# Nanobody substitutions against the ATP-binding subunit of a Leu/Ile/Val transporter

The starting design is a 125-residue nanobody (VHH) set against a largely helical face of its target, the ATP-binding subunit of a bacterial leucine/isoleucine/valine ABC transporter. All structures and binding effects here are computed, and none is measured. Numbering is sequential along each chain and follows no antibody scheme.

Target sequence: MAHHPSDSGLRLKVEHIKKYFGTFPAVDDVSFEVRHGEVMAIIGPNGAGKTTVFNVLSGHMKPTSGHIYLDNVDIAGQKPHKVARLGIGRAFQTTNIFPSLTVLENVLSAVHTANRHTYRVWGLSERSVRKEAEHLLSLVNLTEHHGFPAGALSHGDQRALEIALALATSPKVLLLDEPTAGMSPYETQQTVELVRRIVAAQGLTVVLSEHDMEVVFGLADRITVMEAGRVLARGTPQEIRENPAVQRAYLGE

Starting nanobody: QVQLQESGGGLVQPGGSLRLSCAASGLTVYDANVGWFRQAPGKEREFVAMIIRGTVFTDYADSVKGRFTISRDNGKNTVYLQMDSLKPEDTAVYYCAAEYVTVDSDDPDGFYDSWGQGTQVTVSS

Here is the predicted structure of the unmutated complex.
Amino acid sequence: MAHHPSDSGLRLKVEHIKKYFGTFPAVDDVSFEVRHGEVMAIIGPNGAGKTTVFNVLSGHMKPTSGHIYLDNVDIAGQKPHKVARLGIGRAFQTTNIFPSLTVLENVLSAVHTANRHTYRVWGLSERSVRKEAEHLLSLVNLTEHHGFPAGALSHGDQRALEIALALATSPKVLLLDEPTAGMSPYETQQTVELVRRIVAAQGLTVVLSEHDMEVVFGLADRITVMEAGRVLARGTPQEIRENPAVQRAYLGE
Amino acid sequence: QVQLQESGGGLVQPGGSLRLSCAASGLTVYDANVGWFRQAPGKEREFVAMIIRGTVFTDYADSVKGRFTISRDNGKNTVYLQMDSLKPEDTAVYYCAAEYVTVDSDDPDGFYDSWGQGTQVTVSS
């Protein structure tokens, strides 16, 4: 693969994505870019197309047209398992935790699945799988909870576990569906700090959807505002806050 | 096109050391599982060592654990195998291999394996 910039290059480039259900344009010509290590938030009212964009990015829906470049490789239309292994992880879409298994057993299962080919063909040892699982737990501060049933974790710790599961494929981009939904202010702060730590430690690029403006302004480097399946505006948090069209359409003025 | 080029093989005495290099092109070594296999005459190819994609974690065959060290230099896009305390049993052709994910693979999960041509390591008896 050709060299690409370590600090300023594009990690993800979404070009002219459309997704129609029959004649209904759920996503109608959406374009945006995300740089290496950047946290970008997608915000907008209900029905704006945010979930459809995430489903298209993750391979859960095939776009009607358009391109999705991950490190310059077009992944549009690939199936979810292949998209995950190509480097797009996703957390918080659905609960994928096995509540009766321990925290460690949940992560071991994800690492085994992510490395099934390597385990079978290259002889990856159980010790190495366990080392990787323990590392993932340390990234999300769950090492001391490794033996707890996952269902007994607090909401904040369950979010941390879900992130650890999504990291099992060593993604280049992590998609987060409303990462702080239903959380106390304390749990929200903990989740924000967790995401910041993982971004800093892993060089990870993040795209999140969120309704809580505190999370967006405290975490996102850039914001894409969607309305009715289209991009209404893009910019820094301050630029979006001051945008008259966004103020009228999203912020209730 | 992915290409893997091994170098560093040769003849050494028992107890000696060698460092093998695997320079990659068409592939970023950090984004792949990269490792070493070896094949002695009349034997099946066997796993030696690997470094796991997107991590610093390594794995080794029991027969080389403690004697061999795999490492990755992302700046040079190269993986190394430091082989210490070499034994006659280590005599083999050593192959660099990379396992990565590509849109072009026929595998449903996108996996593809690329192999180097090999480099001979001979430990005199």

Binder residues F37, M50, A97 and E99 surround the target's W122. CDR3 lies across target K82, R85, L86 and H117, while CDR2 reaches from S170 to the helix bearing S128 and K131. In CDR1, N33 hydrogen-bonds to target T118 and D31 forms a salt bridge with K172. Each round modifies the parent sequence, meaning the best design so far.

## The CDR3 and CDR2 footprints

Round 1 combines T102D and F111W in CDR3. T102 grazes target K82 and L86, and F111 rests against R85 and H117. Against the parent sequence, the variant loses on predicted affinity and is dropped. It yields no reliable binding pose, so the contacts cannot show whether the added charge or the larger ring is responsible.

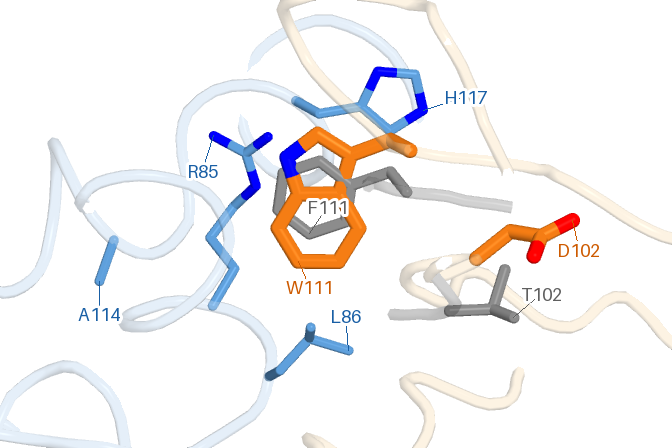
F111W and T102D near target R85, L86 and H117, with old side chains in gray, new ones in orange and target residues in blue. The close-ups each come from a single predicted structure, whose polar contacts are dashed; the text follows the consensus of the predictions, so the two can differ.

Round 2 makes T55S and V56T in CDR2, where T55 skims target S170 and V56 has no lasting contact. Following these substitutions, predicted binding is enhanced, and both are carried forward. Neither new residue touches the target consistently, but binder M50 gains contact with L124 and framework D62 forms a salt bridge with R127. The benefit may be indirect, through how the loop sits.

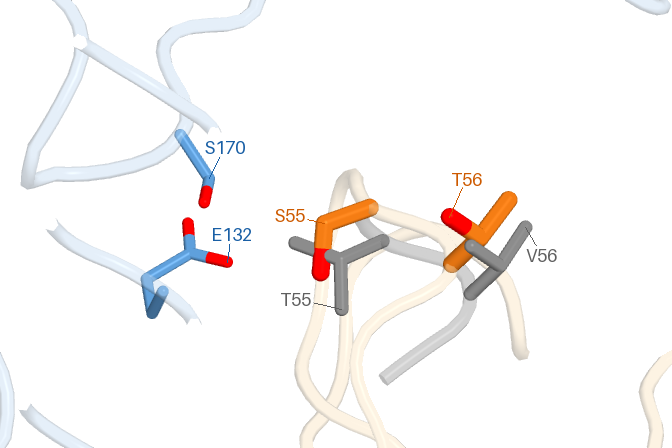
T55S and V56T with target E132 and S170.

Round 3 pairs F57Y with D59V. F57 lies against target S128 and E132, while D59 touches L124 and hydrogen-bonds to S125 and S128. The model says the pair greatly weakens the interface, and the parent stands. No dependable pose emerges. Valine cannot make the aspartate's side-chain hydrogen bonds, a plausible cost, though the tyrosine may also contribute.

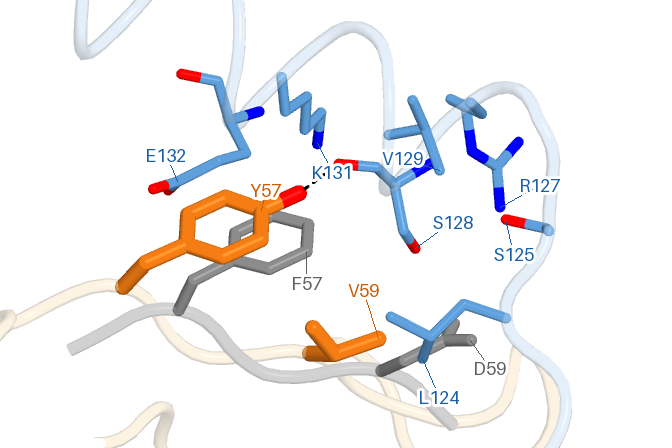
F57Y and D59V beside target L124, S125, S128 and E132.

Round 4 introduces G54N in CDR2 and D107E in CDR3. The old residues only brush target S170 and K82, respectively. Relative to the parent sequence, the variant is predicted to bind better, and it becomes the new parent. N54 hydrogen-bonds to the S170 backbone and lies against P171 and K172, whereas E107 makes no persistent contact. The pose also shifts, bringing binder F47 onto L124 and T56 into a hydrogen bond with Q202. An amide suits this target loop's available backbone, although N54 is not tested alone.

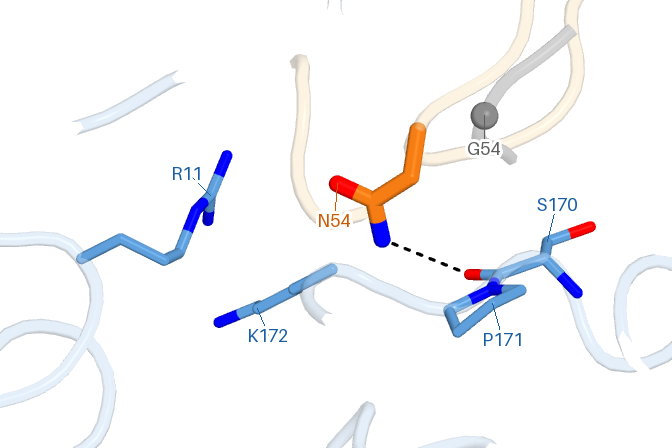
G54N beside target S170, P171 and K172.

## CDR3 along the R85 and T118 helices

Round 5 places two aspartates in CDR3, V101D and G110D. V101 sits against target R85 and L86, and G110 lightly touches R85. Swapping them in leaves a weaker predicted binder, which is set aside. D101 forms salt bridges with K82 and R85 but gives up the L86 contact, and binder V103 loses its hold on Q78 and K82. Nonpolar packing may matter more here than charge pairing, though replacing a flexible glycine could also hurt.

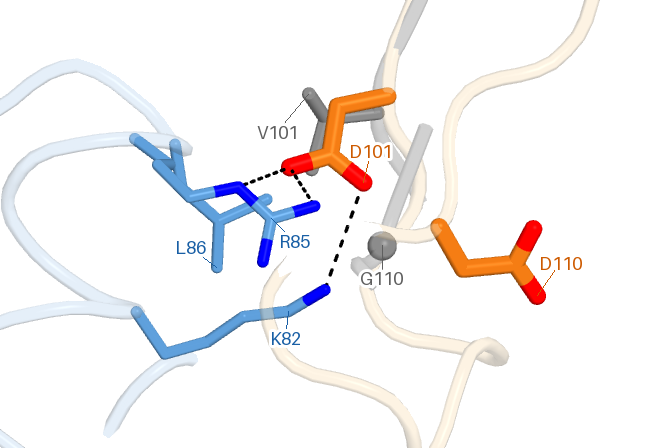
V101D and G110D near target K82, R85 and L86.

Round 6 tests E99N alone. E99 hydrogen-bonds to target H117 and T118 and lies against W122. The variant wins on predicted affinity and replaces the parent. N99 keeps a hydrogen bond to T118 and the W122 contact but releases H117, which binder D109 now lies against. A shorter, neutral side chain probably costs less to bury beside the tryptophan than a carboxylate does.

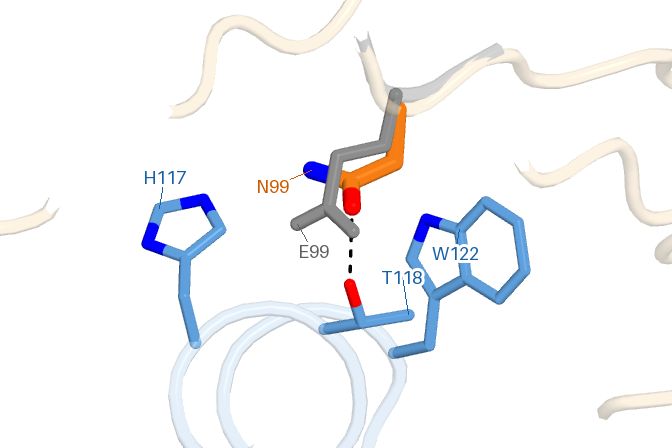
E99N with target H117, T118 and W122.

Round 7 combines I52V in CDR2 with D109E in CDR3. I52 grazes target E132 and S170, while D109 hydrogen-bonds to H117 and forms a salt bridge with R120. Predicted binding is reduced, and neither substitution is kept. V52 makes the same faint contacts, but E109 moves to K82 and R85, and binder V103 and S105 lose their backbone hydrogen bonds to K82. The longer acid may unsettle CDR3, although its effect is not isolated.

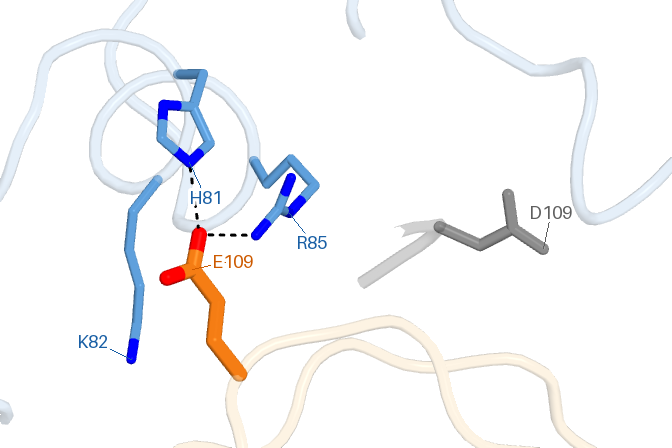
D109E near target K82 and R85, with the old binder laid onto the new pose.

## Around target W122, H117 and R85

Round 8 makes N33Y in CDR1 and A98I in CDR3. N33 hydrogen-bonds to target T118 and touches W122, which A98 only skims. The model predicts a much weaker interface, so the parent is retained. Y33 still touches both residues but hydrogen-bonds to N115 instead, and I98 gains no contact. Either added bulk near W122 or the lost T118 bond could account for the drop.

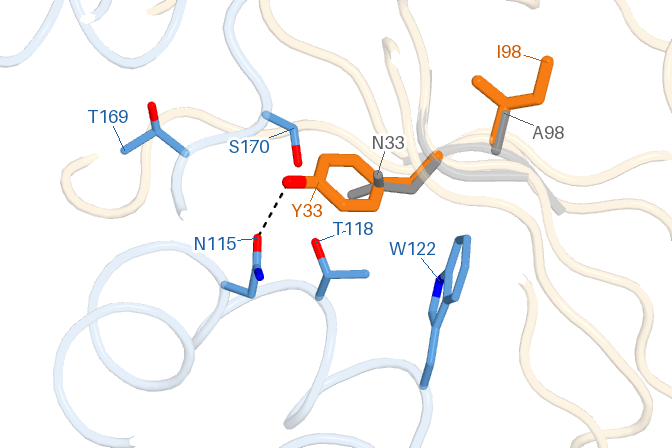
N33Y and A98I near target N115, T118 and W122.

Round 9 tests F111L, replacing the ring that rests against target R85 and H117. The variant is expected to bind about as well as the parent sequence, which stays in place. L111 retains both contacts, although binder D109 loses H117. The position appears to need a hydrophobic surface that does not have to be aromatic.

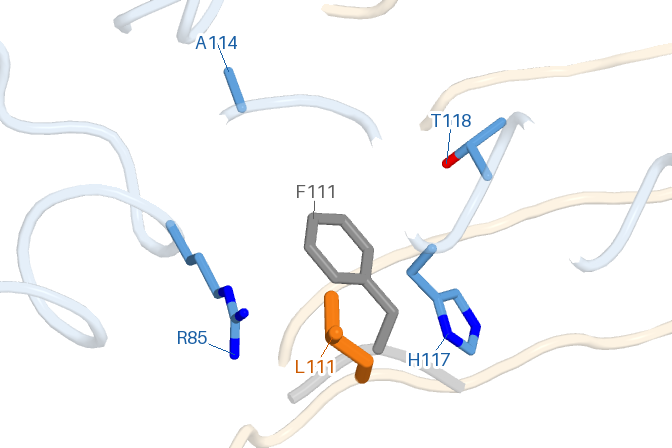
F111L beside target R85 and H117.

Round 10 pairs R53T in CDR2 with S105W in CDR3. R53 hydrogen-bonds to the backbone of target R85 and T169, and the S105 backbone bonds to K82. The swap gives a weaker predicted binder and is discarded. T53 makes only a backbone hydrogen bond to S170, and W105 settles against Q78 as binder V103 loses Q78 and K82. Threonine probably lacks arginine's reach, and tryptophan may displace its neighbor.

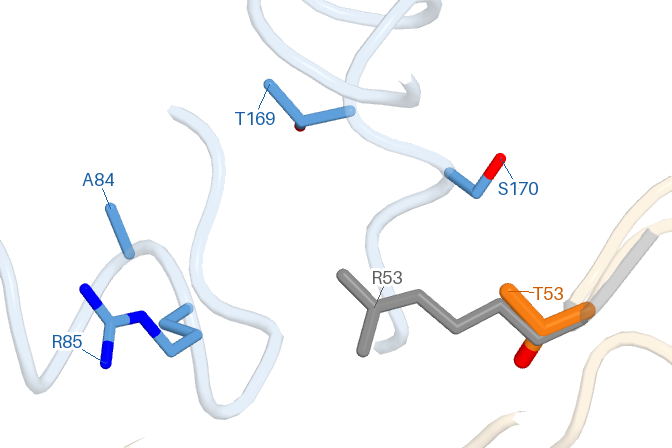
R53T near target R85, T169 and S170.

Round 11 tests D109N, changing the acid that engages target H117 and R120. The variant roughly ties on predicted affinity, and the parent keeps D109. N109 loses the R120 salt bridge and the H117 hydrogen bond, but it stays against H117 and bonds to R85 through its backbone. The negative charge therefore seems dispensable when size and polarity are preserved.

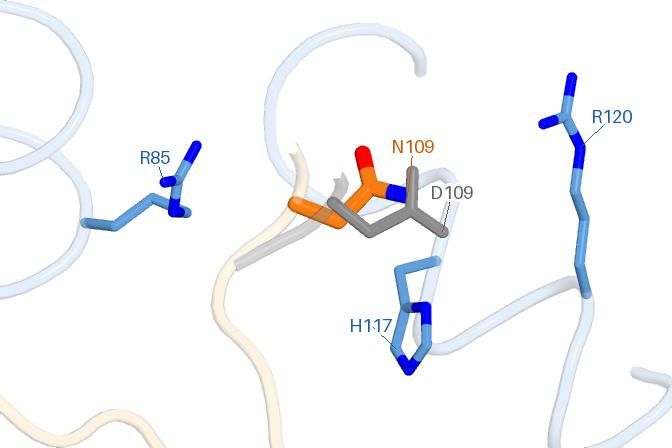
D109N with target R85, H117 and R120.

Round 12 combines N99E with D113I in CDR3. N99 contacts target T118 and W122, and D113 hydrogen-bonds to H117. Predicted binding is sharply reduced, and the pair is dropped. E99 keeps the asparagine's contacts, while I113 trades H117 for V121 and W122, and binder D109 loses its bonds to H117 and R120. Reversing round 6 probably explains part of the loss, and the reduced hydrogen bonding to H117 may add to it.

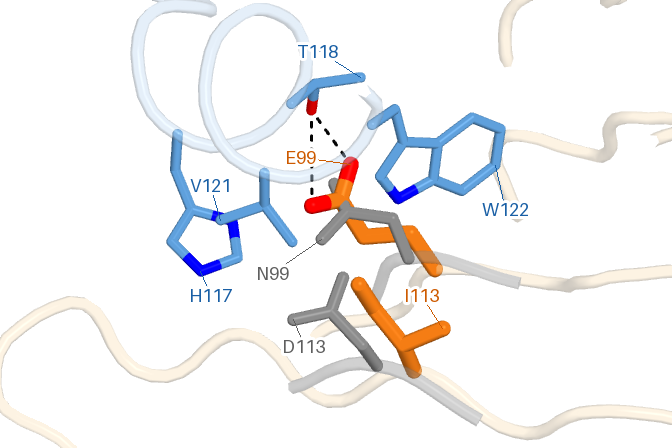
N99E and D113I near target H117, T118, V121 and W122.

## CDR2 near target S170, and CDR3 position 109

Round 13 tests I52N, at a residue that only brushes target E132 and S170. The model says it weakens the interface, so I52 stays. N52 hydrogen-bonds to S170, and nearby CDR2 residues gain hydrogen bonds too, but binder M50 loses L124 and N54 loses K172. Isoleucine may support the loop's shape, a role that would also fit the loss seen in the variant containing the smaller valine.

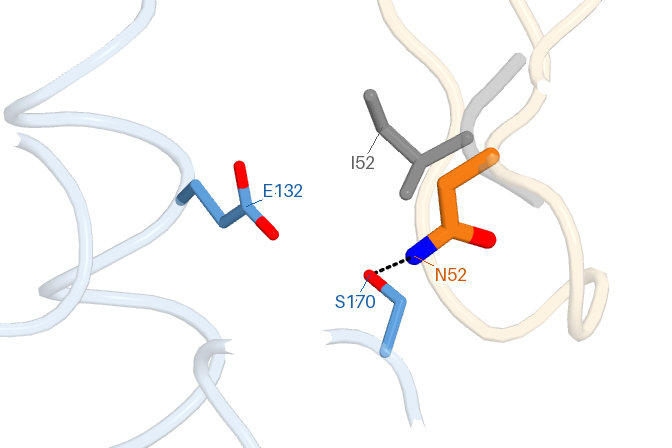
I52N with target E132 and S170.

Round 14 makes D109Y, again replacing the partner of target H117 and R120. Relative to the parent sequence, it is predicted to bind worse and is not kept. Y109 leaves both residues for L86, and binder V103 loses Q78. Taken with the glutamate and asparagine variants, this suggests that a short polar side chain holds the position near H117, whereas longer ones settle elsewhere.

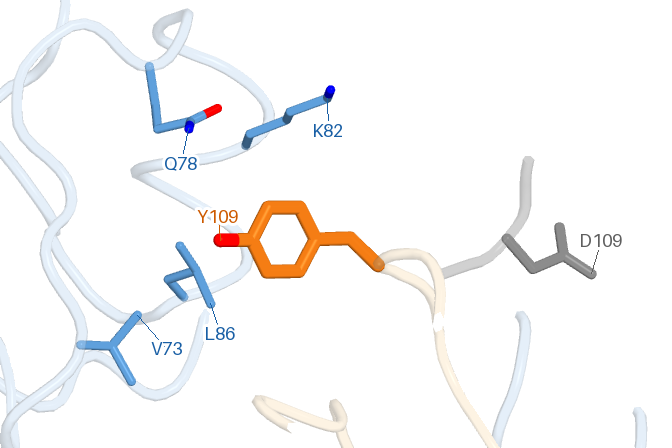
D109Y near target Q78, K82 and L86, with the old binder laid onto the new pose.

Round 15 tests S55I in CDR2, where S55 lightly touches target H135 and Q202. Swapping in isoleucine leaves a far weaker predicted binder, and serine is retained. I55 only grazes S170 and Q202, so the contacts do not explain the size of the loss. A bulky, branched residue may strain the loop, consistent with the gain when threonine gave way to serine in round 2.

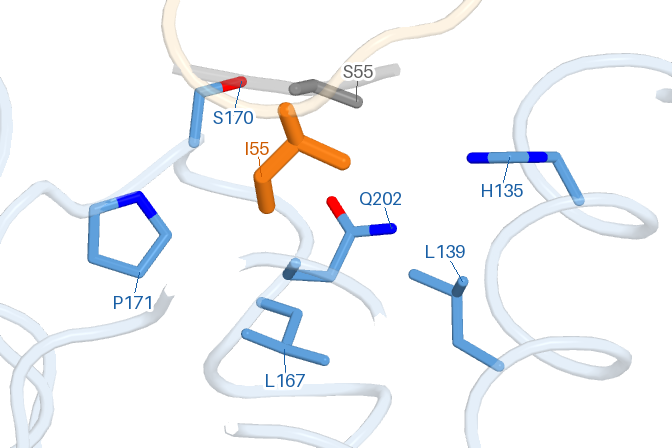
S55I near target H135, S170 and Q202.

## The resulting design

The best design is the round 6 variant, carrying G54N, T55S, V56T, E99N and D107E. It is predicted to bind far better than the starting design, and its interface is modelled with confidence.

Final nanobody: QVQLQESGGGLVQPGGSLRLSCAASGLTVYDANVGWFRQAPGKEREFVAMIIRNSTFTDYADSVKGRFTISRDNGKNTVYLQMDSLKPEDTAVYYCAANYVTVDSDEPDGFYDSWGQGTQVTVSS

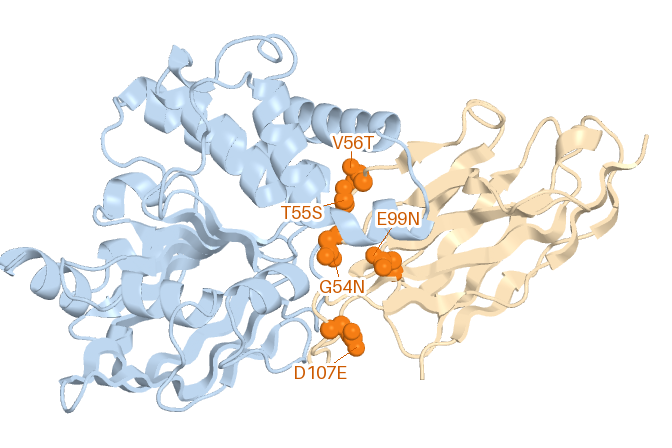
The whole final complex, with the target in pale blue, the binder in pale orange and side chains that differ from the start as orange spheres.

## What the target wants from a binder

The predictions favor enclosing target W122 and L124 with the binder's nonpolar F37, F47, M50 and A97, while compact, neutral amides at 33 and 99 hydrogen-bond to T118. Along the target's K82–L86 stretch and H117, they favor valines at binder positions 101 and 103, phenylalanine or leucine at 111, aspartate or asparagine at 109, and aspartate at 113.

In CDR2, the favored arrangement has isoleucine at 52, arginine and asparagine at 53 and 54 to bond with the target backbone, and small polar residues at 55 and 56. F57 and D59 cover the helix bearing target S128 and K131.

Single substitutions argue against glutamate at binder position 99, asparagine at 52, isoleucine at 55 and tyrosine at 109. Paired substitutions argue less specifically against bulk at 33 and 98, extra acids in CDR3, and removing the hydrogen-bonding side chains at 53, 59 and 113. New salt bridges or hydrogen bonds do not by themselves improve predicted binding, particularly when existing nonpolar contacts are lost.